Q: How does this 76-residue minibinder sit on its target, hemagglutinin from Enterobacterales?

Target, possibly a single domain: MGGTGSGTPGGWGPQDEENARNREQQQNRVDELSKIYDKNSPSQELTIDGQTIRQGSGGNRYTTRIFDSQNLTDSQIYNYAEQLAGQPLTKVKDGIYITKLEDGTAITLRNVSSSADKTGARWTVEIRNSPHLSQIENGLGRNAEIKFR

Starting binder: SLLRRMYIKLYYRILRVAKEIEVSEKDKKKVMSQFFYSFRNGLSLNEFAEEIKKLPIDEYFLYYVQTEIESVIDEQ

Predicted starting complex, target first:
């Protein structure tokens, strides 16, 4: 005695469950990013695994946020990147982890070039070609970076 | 032209990627050679993307360049 999902041949099935999970993960990512990219009242703090980090000085550009995160381990930063992706990352070489989402979004976690990076970042979470970032802030376009010092 | 502006934008993004992930000079040269050939001959960015798939280069470098190609196209 329940409703059946309309628009899906044969009712609700594995494809519908996958589509629902993808939409939920997409919304969770937008909600998480909205905390730090909100045009009107962006949070200067982010809590990861019970630990609070704060945005650092120097070039919080519209598409880039930089956090002083010395209190976080590499593992905690890695897990946060996987949380944003909503799926496991794949190691492609030492210090570079990637995943590509169903909607075409590419997420990279990397520490390559960090010694040459003027921001001092240990890790960068890069979100490229996302069709949904403009929901947060019109100036974001399709790309964003979160840098962890 | 629009295509020309897209190639110019893509040029800087490919160079950024190559530096950030420290690709070999050999692979960078292969991609840039195809880039300038495609640019000179007026290939679309999709055609350029198909041509670089044929290059014997590092798969992550290929992936990242293709991501930037898609991004430049989608920004239009």
């Amino acid at each position: 005695m329940g409703g059946t999902g309309s628009g899906t041949p044969g009712g609700w099935g594995p494809q519908d469950e996958e589509n629902a999970r993808n939409r939920e993960q997409q919304q969770n990512r937008v909600d998480e990013l909205s905390k730090i990219y909100d045009k009107n009242s962006p949070s200067q703090e982010l809590t990861i695994d019970g630990q609070t980090i704060r945005q650092g000085s120097g070039g919080n550009r519209y598409t880039t946020r930089i956090f002083d995160s010395q209190n976080l381990t590499d593992s905690q930063i890695y897990n946060y990147a996987e949380q944003l992706a909503g799926q496991p990352l794949t190691k492609v070489k030492d210090g570079i982890y990637i995943t590509k989402l169903e909607d075409g979004t590419a997420i990279t976690l990397r520490n390559v070039s960090s010694s040459a990076d003027k921001t001092g970042a240990r890790w960068t979470v890069e979100i490229r070609n996302s069709p949904h970032l403009s929901q947060i802030e019109n100036g974001l376009g399709r790309n964003a970076e979160i840098k962890f010092r | 032209s629009l295509l020309r502006r897209m190639y110019i934008k893509l040029y800087y993004r490919i160079l950024r990627v190559a530096k950030e992930i420290e690709v070999s000079e050999k692979d960078k040269k292969k991609v840039m050679s195809q880039f300038f050939y495609s640019f000179r001959n007026g290939l679309s960015l999709n055609e350029f993307a198909e041509e670089i798939k044929k290059l014997p280069i590092d798969e992550y470098f290929l992936y990242y360049v293709q991501t930037e190609i898609e991004s430049v196209i989608d920004e239009q």

A: It has no reliably predicted placement. All structures and outcomes here reflect a computed view of the interface, not laboratory measurement. Each design is compared with the best so far, called the reference, which is initially this starting binder.

Q: Is the design with binder substitutions R16V and Y60N predicted to bind more strongly?

A: No, it is predicted to bind more weakly. Helix 1 loses a positive charge and helix 4 an aromatic ring. Neither binder is placed reliably, so contacts cannot explain the drop.

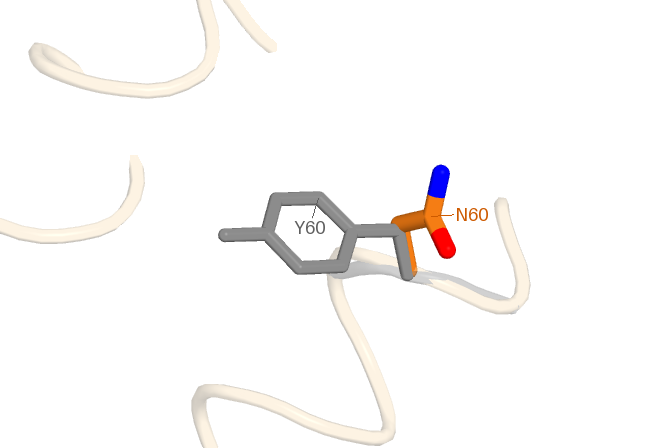
Y60N, with the old binder laid onto the new pose, shows the old side chain in gray and the new in orange; target residues, otherwise blue, are too distant to draw. Throughout, dashed lines are the polar contacts of just the one model drawn; a bond that most other predictions lack is treated as absent in the text.

Q: Should I worry about what S71Q and D74E do to binding?

A: Yes, binding is predicted to worsen. Both lengthen polar side chains on helix 4 without changing the charge. The placement remains uncertain, as does the cause.

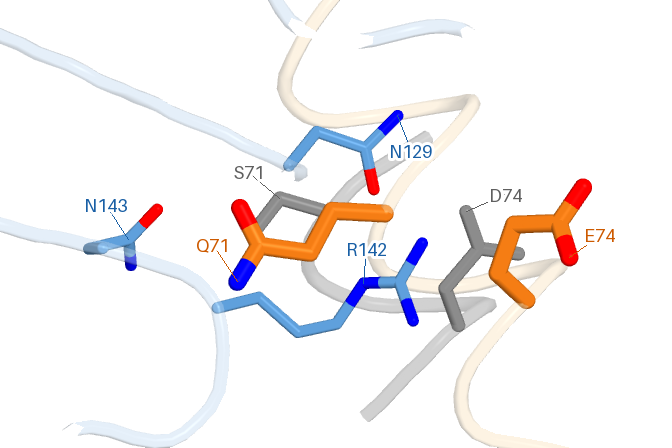
S71Q and D74E are shown with target N129, R142 and N143.

Q: Does binding get worse or better with Y63I and T67W?

A: Worse, according to the prediction. Helix 4 trades a tyrosine for a branched aliphatic side chain and gains a bulky indole one turn along. Without trustworthy contacts, neither can be singled out.

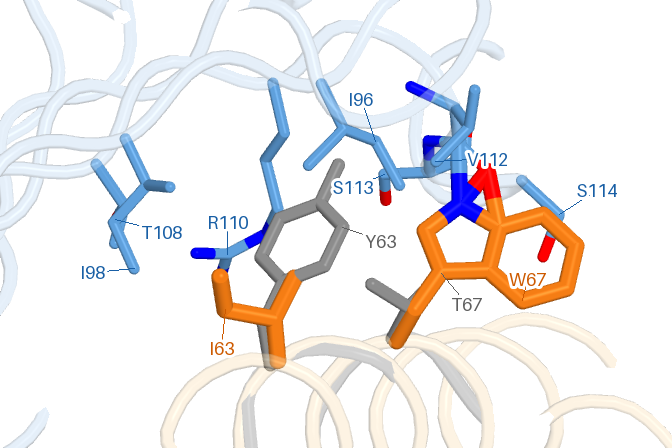
Y63I and T67W are shown near target I96, I98, T108 and R110, with the old binder laid onto the new pose.

Q: Would ordering Y63V with E70T give me a better binder?

A: No, a worse one is expected. Both put short, beta-branched residues into helix 4. Such residues generally suit helices poorly, though there is no dependable interface to interpret.

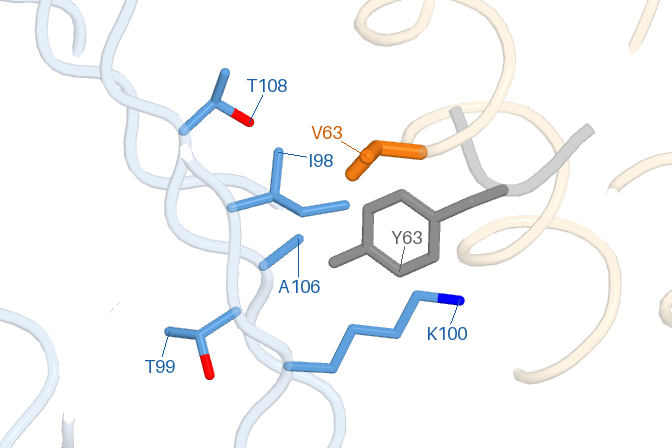
Y63V is shown with target I98, T99, K100, A106 and T108.

Q: Is the design with E22D and S71T predicted to bind more strongly?

A: No, its predicted binding is weaker. An acidic loop residue shortens, and a helix 4 serine gains a methyl group. These are conservative substitutions, and the unsettled placement offers no explanation.

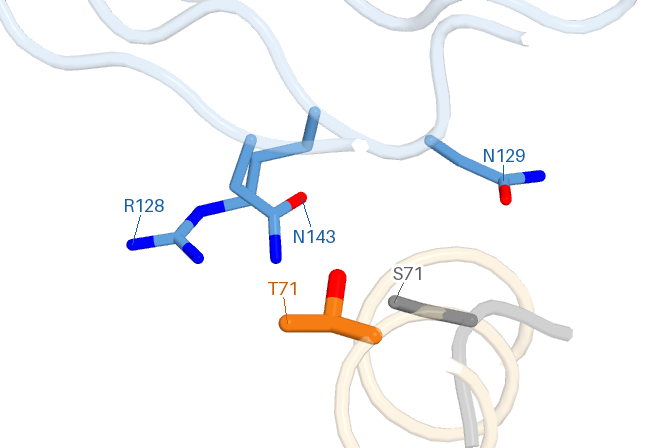
S71T is shown with target R128, N129 and N143.

Q: Should I worry about S33D with L43M?

A: No, they are predicted to leave binding about the same. Helix 2 gains a negative charge and a loop leucine becomes a more flexible methionine, but the binder still finds no clear position.

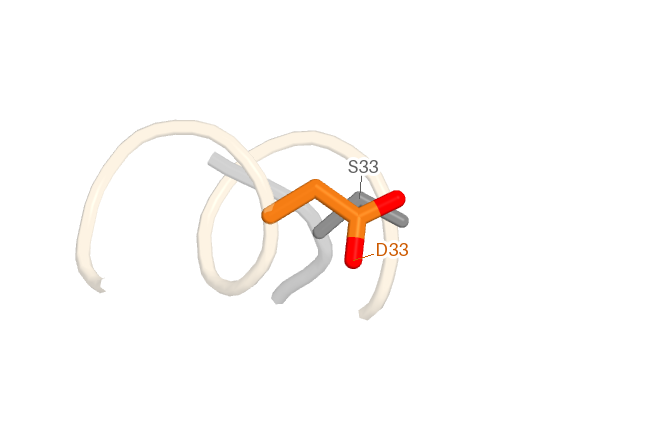
S33D is shown with no target residue near enough to draw.

Q: Does binding get worse or better with E70D alone?

A: Most likely neither, by the prediction. This helix 4 side chain keeps its charge and loses a methylene group. Placement stays uncertain, and the starting binder remains the reference.

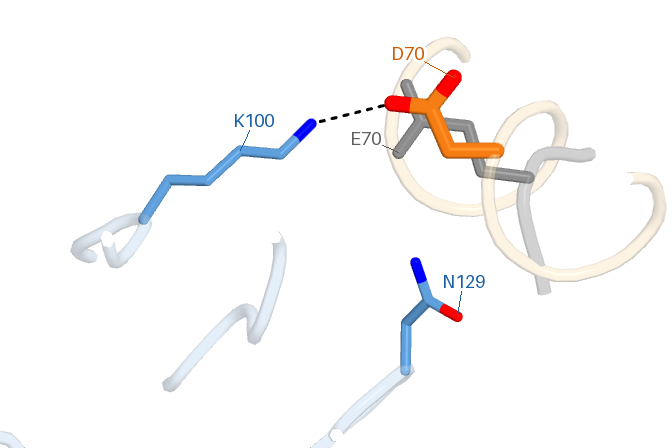
E70D is shown with target K100 and N129.

Q: Would D58Y with E70N give me a better binder than I have now?

A: No, a worse one is predicted. A loop aspartate becomes aromatic, and a helix 4 glutamate becomes a neutral amide. Losing negative charge might matter, but no reliable contacts support that inference.

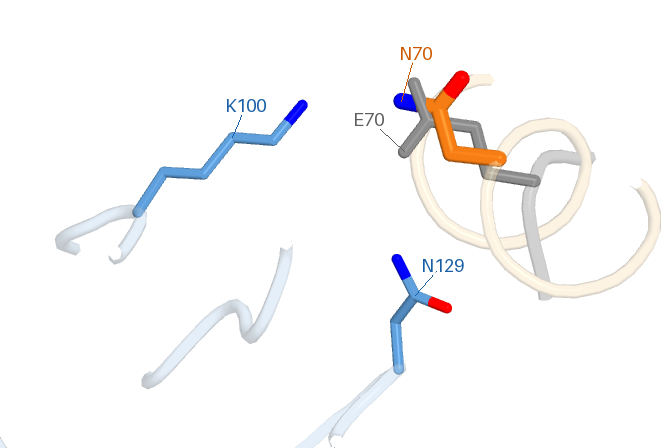
E70N is shown with target K100 and N129.

Q: Is the Y63F design predicted to bind more strongly?

A: Yes, predicted binding is far stronger, and this becomes the reference. The binder now has a well-defined placement, with F63 on helix 4 resting against target strand residues I98, T99, K100 and A106. Only a hydroxyl has gone. Plausibly, this largely nonpolar patch suits the ring but cannot accommodate or hydrogen-bond to tyrosine's polar tip.

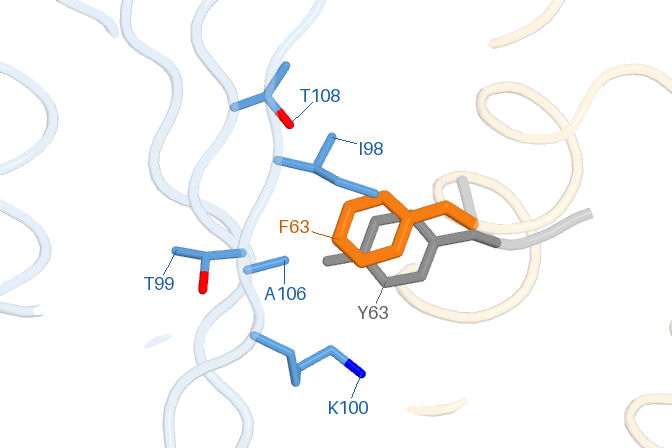
Y63F is shown with target I98, T99, K100, A106 and T108.

Q: Should I worry about adding I21M to that reference?

A: Yes, binding is expected to weaken. Binder I21 on helix 1 only grazes target V112, and methionine makes no lasting contact. Nearby, binder E22 gains hydrogen bonds to target S115, but binder E20 loses its packing and salt bridge with target R110 and its hydrogen bond to target S113. That may be a poor exchange.

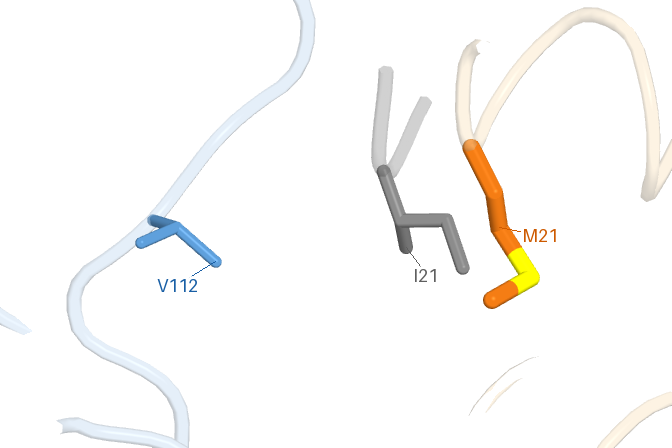
I21M is shown with target V112.

Q: Does binding get worse or better with Y60Q?

A: Far worse, the prediction says. Binder Y60 on helix 4 lies across target V92, I96, I98, T108 and R110; with glutamine, the binder loses its defined placement. A flexible amide probably cannot cover these hydrophobic strand residues as a broad ring does.

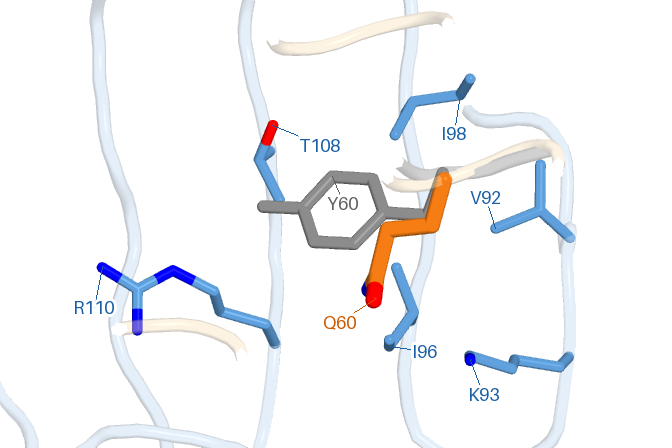
Y60Q is shown near target V92, I96, I98, T108 and R110, with the variant laid onto the earlier design's pose.

Q: Would ordering E59G with E70D give me a better binder?

A: No, a worse one is expected. Binder E59 brushes target V92, whereas glycine has no stable contact. Binder D70 keeps the salt bridge to target K100. Again, binder E20 lets go of target R110 and S113 while binder E22 bonds to target S115. Glycine may loosen helix 4, although its effect is not isolated.

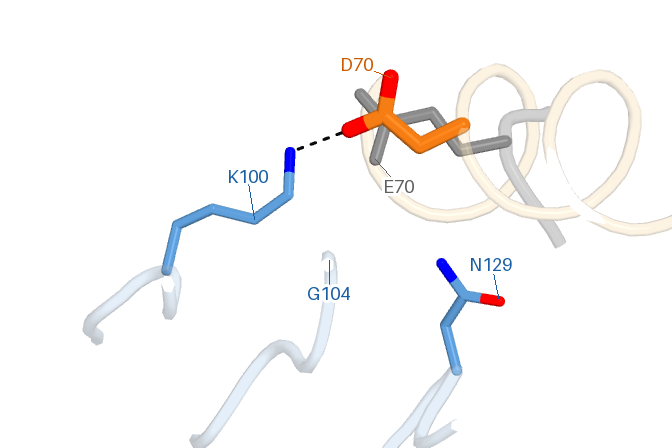
E70D is shown with target K100, G104 and N129.

Q: Is the design with D58W and T67H predicted to bind more strongly?

A: No, it is predicted to bind far more weakly, with no clear placement. In the reference, binder loop residue D58 forms a salt bridge with target K93, and binder T67 sits against target A106. Tryptophan cannot make that charge pair, and histidine may crowd the helix's contact with the strand. Either or both could be responsible.

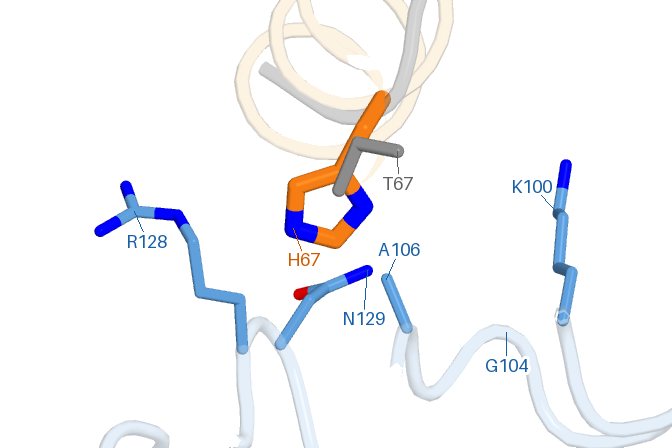
T67H is shown with target K100, G104, A106, R128 and N129.

Q: Should I worry about combining E70D with D74M?

A: No, the pair is predicted to enhance binding greatly, and both join Y63F in the reference. Binder D70 retains the salt bridge to target K100. Further along helix 4, D74 has a hydrogen bond to target N129 and a salt bridge with target R142, while M74 packs against both instead.

Binder T67 gains packing with target R128 and a backbone hydrogen bond to target N129. Binder R16 no longer sits near the like charge of target R128, though binder E20 loses its packing and salt bridge with target R110. Flexible, nonpolar methionine may help seat the helix. Still, E70D alone appears neutral only in the starting binder, so the credit belongs to the pair.

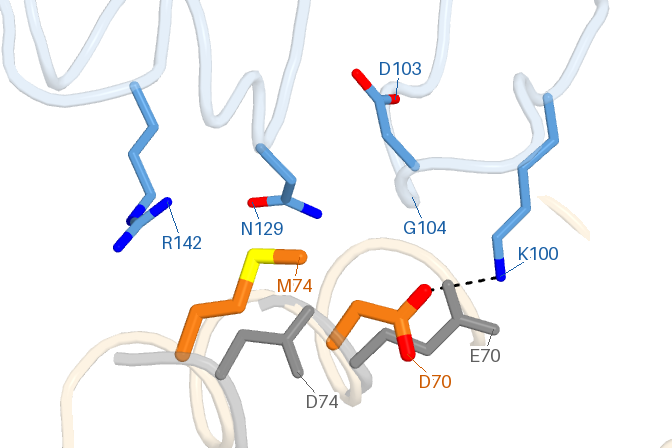
D74M and E70D are shown with target K100, D103, G104, N129 and R142.

Q: Does binding get worse or better with Y64R and E75D?

A: Better, by the prediction, and both helix 4 substitutions carry forward. Binder Y64 only skims target E126 and R128, and arginine there has no persistent partner. Binder E75 has none either, but D75 forms a salt bridge with target R142, perhaps because the shorter side chain positions its charge better.

Binder S71 also gains a backbone hydrogen bond to target R142, and binder Y60 reaches target K93. Against that, binder F63 loses contact with target T99, and binder R13 approaches the like-charged target R128. The two substitutions' contributions cannot be separated.

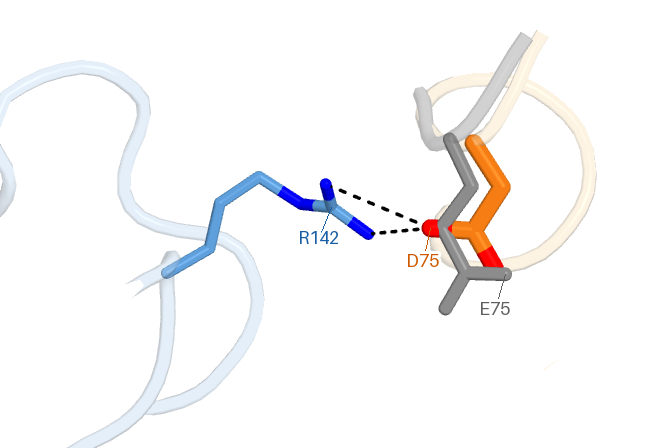
E75D is shown with target R142.

Q: Would Y60D with F63Y give me a better binder than this reference?

A: No, a far worse one is predicted. In the reference, binder Y60 covers target V92, K93, I96 and I98, while binder F63 meets target I98 and A106. The variant sits differently, and neither replacement keeps steady contact. A carboxylate and a hydroxyl probably suit this nonpolar surface poorly, consistent with the single substitutions at these positions.

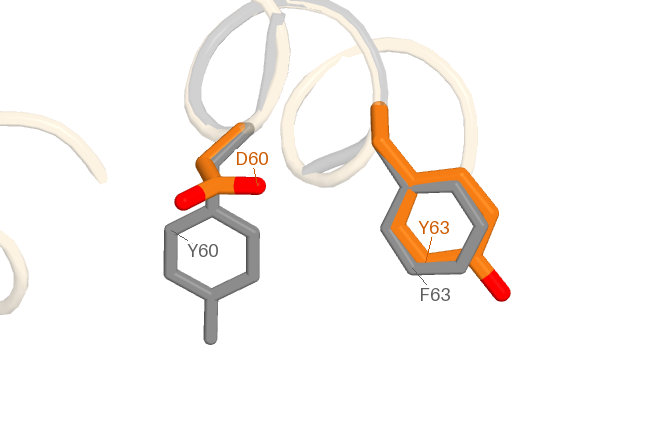
Y60D and F63Y are shown with the old binder laid onto the new pose and no target residue near enough to draw.

Q: Is the design with F63L and D70Y predicted to bind more strongly?

A: No, predicted binding is far weaker, and the binder shifts position. Binder L63 meets target I96, R110 and V112 instead of I98 and A106. Binder Y70 lies against target V92, and the salt bridge to target K100 is gone. Leucine lacks the flat ring and tyrosine the charge, and either loss might displace the helix.

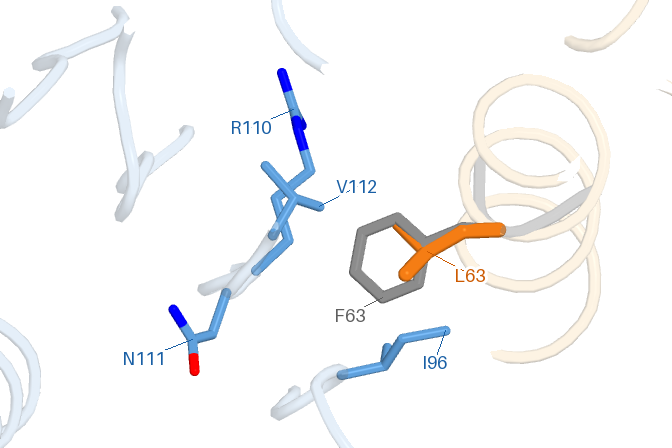
F63L is shown near target I96, R110, N111 and V112, with the old binder laid onto the new pose.

Q: Which design ranks best overall?

A: The one carrying Y63F, Y64R, E70D, D74M and E75D. Its interface is confidently modelled, and its predicted binding is far better than the starting binder's.

Final binder: SLLRRMYIKLYYRILRVAKEIEVSEKDKKKVMSQFFYSFRNGLSLNEFAEEIKKLPIDEYFLFRVQTEIDSVIMDQ

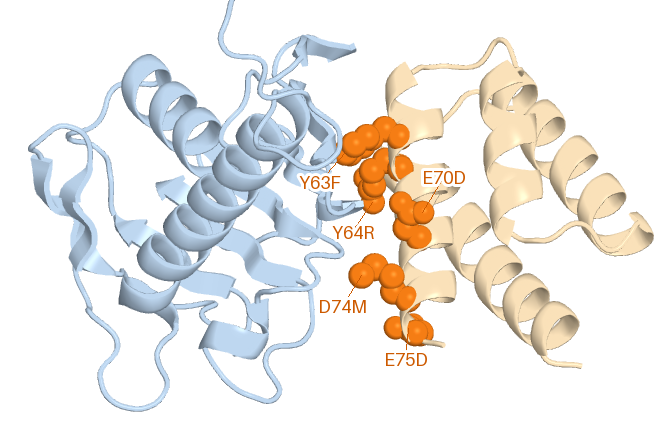
The whole final complex shows the target in pale blue and the binder in pale orange, with side chains that differ from the start as orange spheres.

Q: What does this target want from a binder?

A: The predictions favor helix 4 lying across the target's strands, with aromatic rings covering the nonpolar patch: binder Y60 on target V92, I96 and I98, and binder F63 on target I98 and A106. These positions have the clearest support from single substitutions.

Around them, the favored design pairs acidic side chains with the target's basic ones: binder D58 with target K93, binder E68 with target R128, binder D70 with target K100, and binder D75 with target R142. It keeps a small threonine at binder position 67, beside target R128 and N129, and has methionine at 74 against target N129, P131 and R142.

The predictions argue against glutamine at binder position 60, tyrosine at 63 and methionine at 21. More tentatively, since the evidence comes from paired substitutions, they disfavor other small polar residues at 60, aliphatic residues at 63, bulky rings at 67, glycine at 59, and removing the negative charge at 58 or 70.